Nanobody variants against the Dysgonomonas hofstadii VirB7 lipoprotein

The target was the type IV secretion system putative lipoprotein VirB7 from Dysgonomonas hofstadii, possibly a single domain of it: MKKYILIFSILAILTACDKDPVEFVYSLHCIVVDQDGNDLLNPDTQGAIEISKIEIYYLKNGEFSKYYDRNLDSPKGYRVSKHELDDDHEYKCTFFLSPYEEYKGKKTLTIVKWNENESDTIVSEIHKDGGLAITTNFELNGSSDIEWIASRTFKLVKKR

Starting nanobody, numbered sequentially like the target rather than by an antibody scheme: QVQLVESGGGSVQAGGSLRLSCAASGNTSSLHVMGWFRQGPGKEREGVASILRSADATYYTDSVKGRFTISQDNAKNTIYLQMNSLKPEDTAMYFCAGSTGFLGPLLSPKFYDYWGRGTQVTVSS

All structures and binding outcomes here were predicted by computer, not measured.

The first variant was F102I. The nanobody's Phe102, in CDR3, lay against the target's Tyr57, Phe64, Ile111, Lys113 and Ser119. The swap was strongly disfavored by the calculation, and no reliable pose emerged. Isoleucine is hydrophobic too, but its shorter, branched shape probably could not cover this patch as a flat ring did.

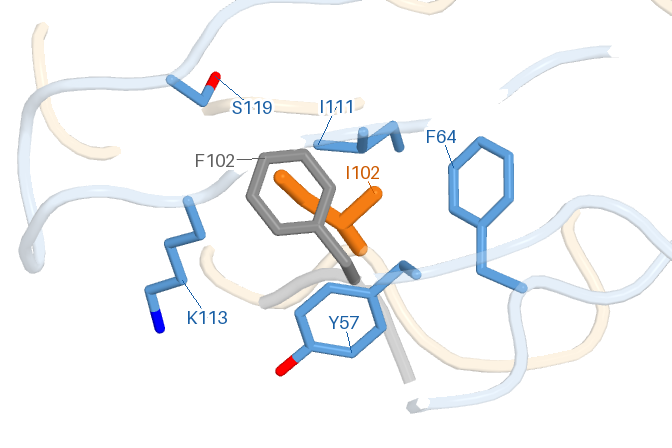
F102I, laid onto the earlier pose near Tyr57, Phe64, Ile111 and Lys113, with the old side chain gray, the new one orange and target residues blue. Throughout, dashed lines are the polar contacts of just the one model drawn; the discussion ignores those that don't recur across predictions.

Y59I replaced a CDR2 tyrosine that had no consistent contact with the target. The calculation disfavored it and left the pose uncertain. The contacts did not explain this.

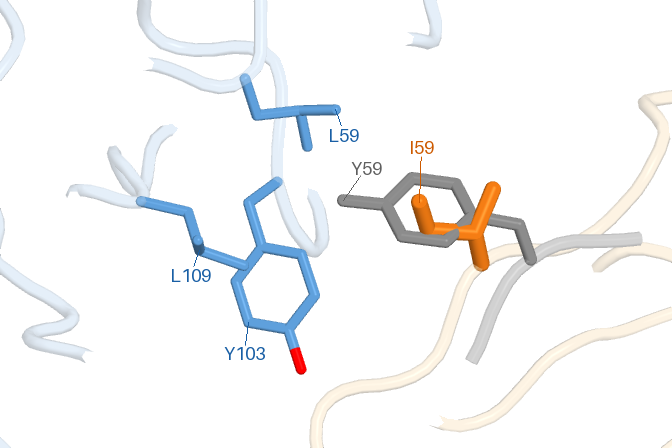
Y59I with the target's Leu59, Tyr103 and Leu109.

L103F and L106Y came together in CDR3. Leu103 had only grazed the target's Tyr57, Phe64 and Lys66, while Leu106 rested on Phe64 and made a backbone hydrogen bond with Gly62. The pair was heavily disfavored, with no dependable pose. Either larger ring may have crowded the loop.

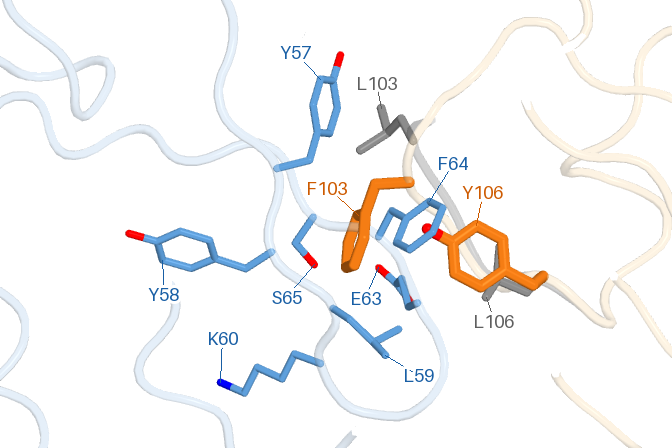
L103F and L106Y, laid onto the earlier pose near the target's Tyr57, Leu59, Glu63 and Phe64.

L106M changed only the leucine beside the target's Gly62 and Phe64. The calculation strongly disfavored it and could not place the nanobody reliably. Since methionine keeps both the backbone and the nonpolar character, leucine's compact, branched shape probably mattered.

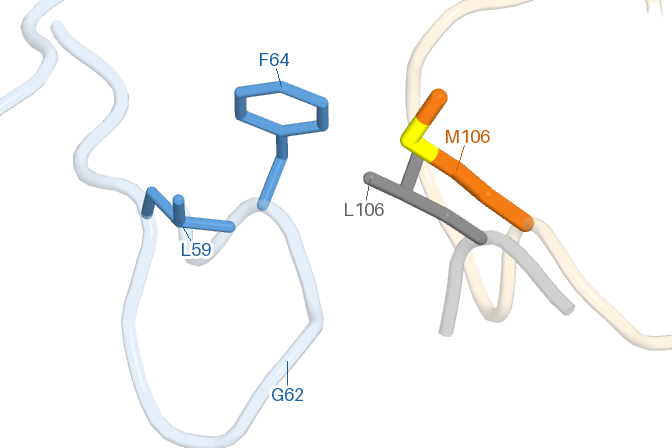
L106M with the target's Leu59, Gly62 and Phe64.

S54D altered a CDR2 serine that lightly touched the target's Ser119, Thr121 and Asn141. It was disfavored, and its pose was unresolved. A negative charge may have been unwelcome among these neutral polar groups and near the target's Asp120.

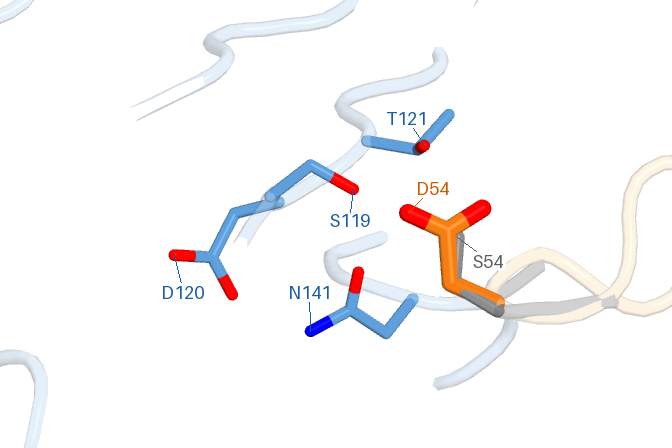
S54D, laid onto the earlier pose near the target's Ser119, Asp120, Thr121 and Asn141.

The next variant combined S29V, at a CDR1 serine that brushed the target's Asn117, with F102D, at the ring lying on the Tyr57 and Ile111 patch. It was disfavored by a wide margin and gave no trustworthy pose. Putting a charge on a largely hydrophobic surface was the likelier cause, though the swaps were not separated.

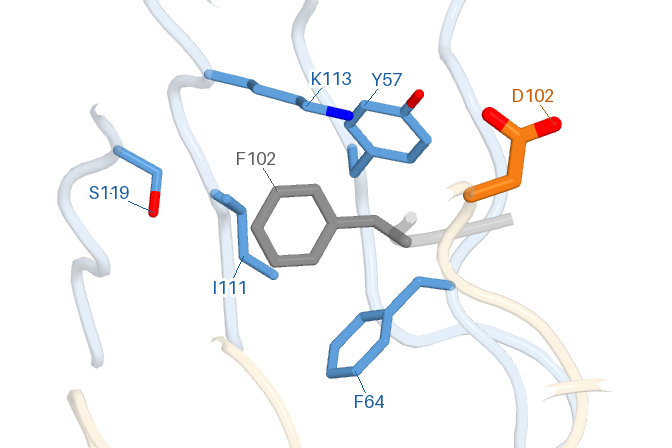
F102D with the target's Tyr57, Phe64, Ile111, Lys113 and Ser119.

S54N returned to the serine loosely facing the target's Ser119, Thr121 and Asn141. The calculation strongly favored it, and it replaced the starting sequence as the working design. Asn54 hydrogen-bonded to all three residues, including the backbone of Ser119, and the nanobody's Leu52 gained contact with the target's Leu109. Asparagine is about the size of aspartate but is neutral and can donate as well as accept hydrogen bonds, which likely explained their opposite outcomes.

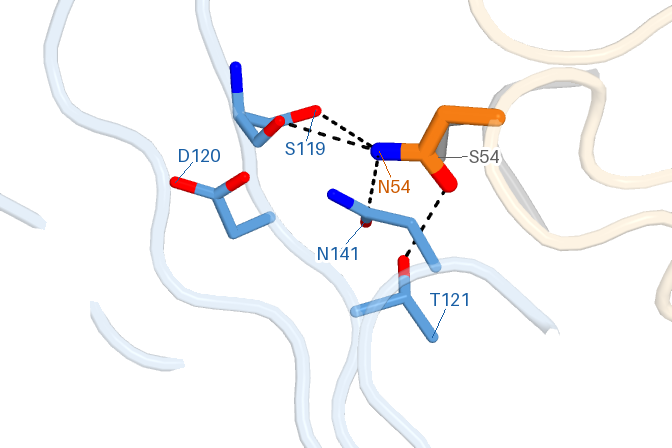
S54N with the target's Ser119, Asp120, Thr121 and Asn141.

L103Q changed the CDR3 leucine that now skimmed the target's Tyr57, Phe64, Ser65 and Lys66. It was favored and carried forward. Gln103 made a hydrogen bond to the backbone of Lys66, while the nanobody's Phe111 lost contact with Phe64. A polar side chain probably suited this spot better than a leucine with little to pack against.

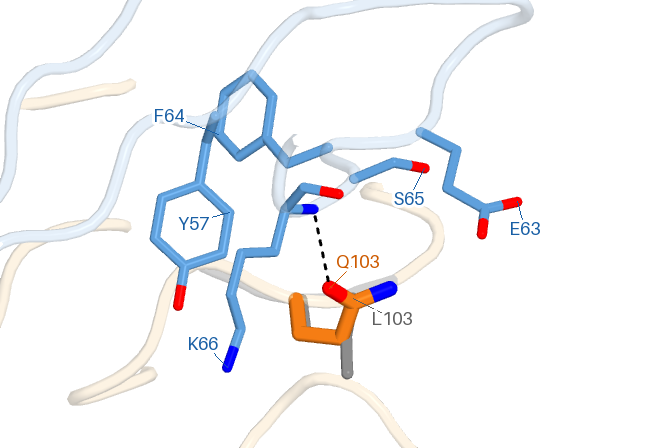
L103Q with the target's Tyr57, Phe64, Ser65 and Lys66.

A57I and T100K were tried together. Ala57 in CDR2 touched the target's Tyr103, and Thr100 in CDR3 had no stable contact. The calculation favored the pair, and both joined the working design. Ile57 reached Leu109 as well as Tyr103, and the backbone of Lys100 hydrogen-bonded to the target's Lys113. In CDR1, Ser29 and Ser30 engaged Asn117 and His32 met Lys113, although Leu52 lost Ile111 and Thr121. Fuller hydrophobic packing or the new polar contacts could have helped, so neither swap could be credited alone.

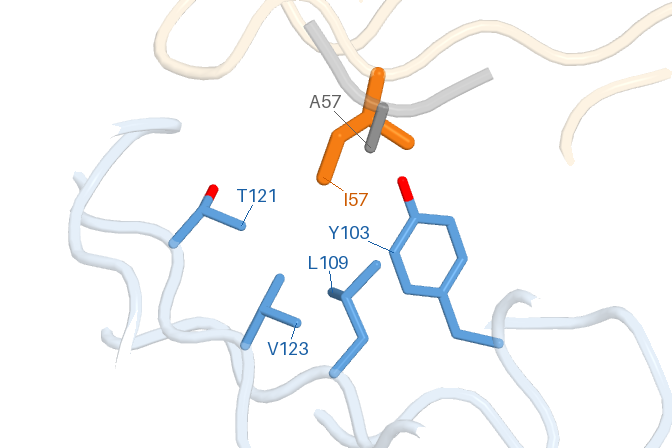
A57I with the target's Tyr103, Leu109, Thr121 and Val123.

Another variant paired T58K, at a CDR2 residue without lasting target contact, with P105S, at a CDR3 proline resting on the target's Glu63. This was favored, and both swaps were kept. Lys58 made no steady contact either, and Ser105 only grazed Gly62 and Glu63. Elsewhere, Ser30 gained the target's Glu116, Leu52 regained Thr121 and Gln103 gained Ser65, while His32 left Lys113 and both Leu52 and Phe102 left Phe64. The loops may have settled differently, but the contacts gave no clear explanation.

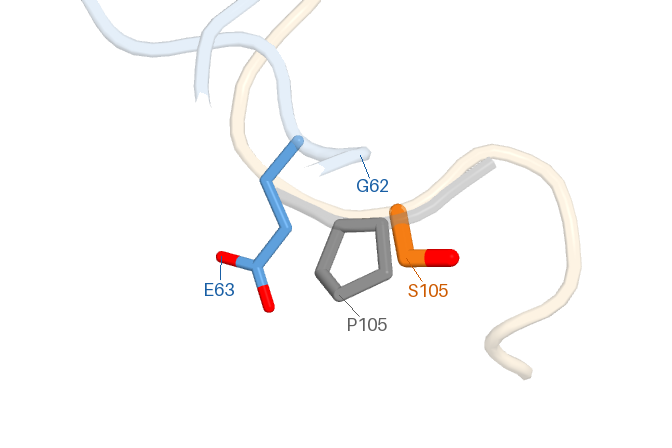
P105S with the target's Gly62 and Glu63.

F102Y added a hydroxyl to the ring that sat on the target's Tyr57, Ile111, Lys113 and Ser119. The calculation came out strongly against it. Tyr102 kept those contacts and hydrogen-bonded to Ser119, while the nanobody's Leu52 gained Leu109 and its Tyr59 gained the target's Leu59 and Gly62. However, Asn27, Ser29 and Ser30 in CDR1 lost contacts with Glu116 and Asn117. Making room for the hydroxyl may have nudged CDR1 away, costing more than the new bond returned.

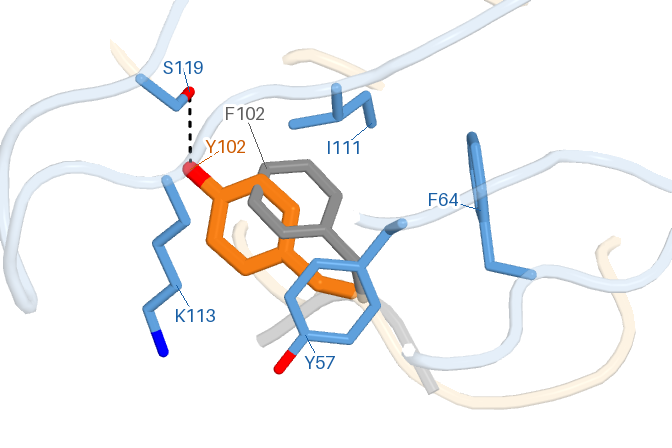
F102Y with the target's Tyr57, Ile111, Lys113 and Ser119.

A55V and G104S enlarged two small residues. Ala55 in CDR2 sat against the target's Thr121 and Asn141, and Gly104 in CDR3 shared a backbone hydrogen bond with Phe64. The variant was strongly disfavored and had no convincing pose. Valine may have been too bulky, or serine may have hindered a backbone shape that glycine allowed.

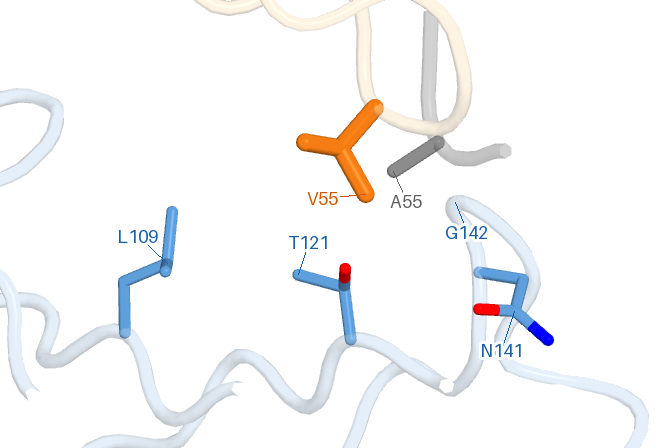
A55V with the target's Leu109, Thr121, Asn141 and Gly142.

Q103T shortened the glutamine that now hydrogen-bonded to the backbones of the target's Phe64 and Lys66 and touched Ser65. The calculation was essentially indifferent, and Gln103 stayed. Thr103 only brushed Tyr57 and Phe64, and Ser30 lost its contact with Glu116. Glutamine's hydrogen bonds thus seemed dispensable, and its earlier advantage may have come from replacing leucine with something polar.

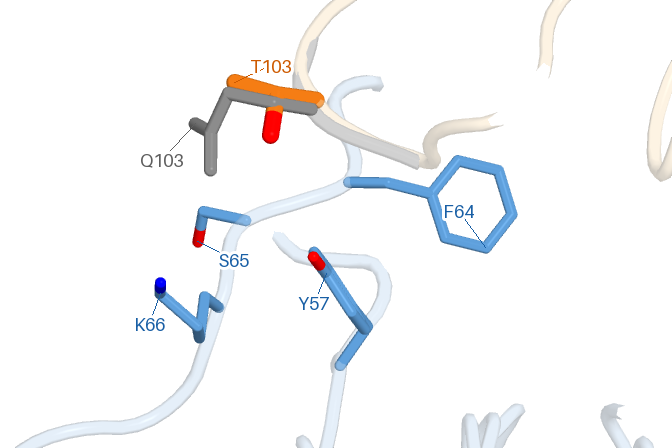
Q103T with the target's Tyr57, Phe64, Ser65 and Lys66.

L52N put an amide in place of the CDR2 leucine lying on the target's Ile111 and Thr121. It was heavily disfavored by the calculation. Asn52 made only slight contact with Phe64, and CDR1 lost contacts with Glu116 and Asn117, although Leu106 recovered its backbone bond to Gly62. The smaller, polar side chain probably left a hydrophobic surface poorly filled.

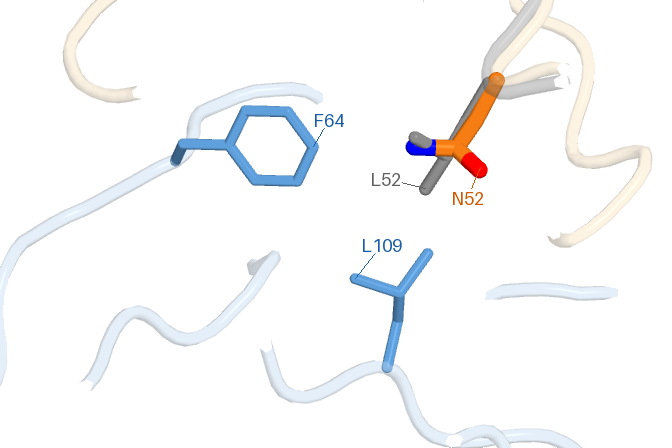
L52N with the target's Phe64 and Leu109, the old binder laid onto the new pose.

S29N and L52Y were combined. Ser29 touched and hydrogen-bonded to the target's Asn117, and Leu52 lay on Ile111 and Thr121. The calculation strongly disfavored the pair. Tyr52 contacted Phe64, Leu109, Ile111 and Thr121, hydrogen-bonding to the last, but the pose shifted. The nanobody's Tyr59 and Leu106 gained contacts with Gly62, while Asn29 had no steady partner and Asn27 and Ser30 lost contacts with Glu116 and Asn117. The large ring may have displaced the nanobody, or Asn29 may have unsettled CDR1 directly.

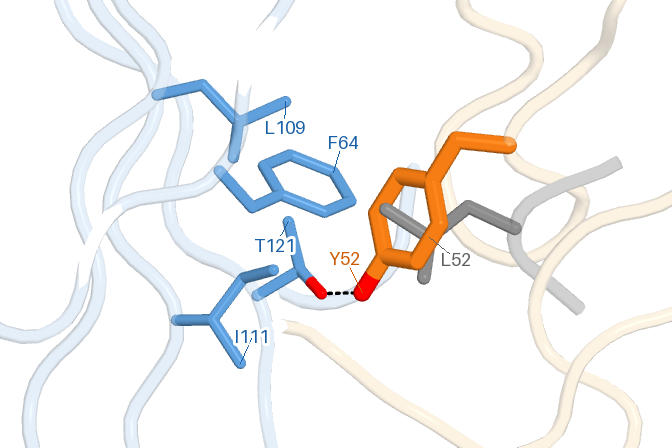
L52Y with the target's Phe64, Leu109, Ile111 and Thr121.

The best design carried S54N, A57I, T58K, T100K, L103Q and P105S. The calculation favored it strongly over the start and predicted its interface with confidence.

Final sequence: QVQLVESGGGSVQAGGSLRLSCAASGNTSSLHVMGWFRQGPGKEREGVASILRNADIKYYTDSVKGRFTISQDNAKNTIYLQMNSLKPEDTAMYFCAGSKGFQGSLLSPKFYDYWGRGTQVTVSS

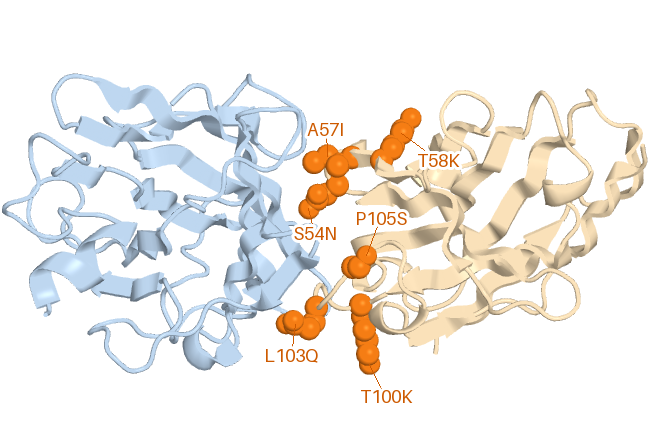
The final complex, with the target pale blue, the nanobody pale orange and side chains that differ from the start as orange spheres.

Overall, the predictions favored closely fitted hydrophobic side chains on the target's strands: phenylalanine at nanobody position 102 against Tyr57, Ile111 and Lys113, leucine at 52 against Ile111 and Thr121, and leucine at 106 against Phe64. Ile57, facing the target's Tyr103 and Leu109, fit this pattern but was tested only in a pair. Around these, the predictions favored a neutral amide at 54 to bond with Ser119, Thr121 and Asn141, and a polar residue at 103, either glutamine or threonine. They also supported keeping Ala55 and Gly104 small, on the evidence of one double swap, and preserving the contacts of CDR1 residues Asn27, Ser29, Ser30 and His32 with the target's Glu116 and Asn117. They argued against aspartate at 54, isoleucine at 59, even conservative swaps at 102 and 106, and new contacts gained at the expense of CDR1.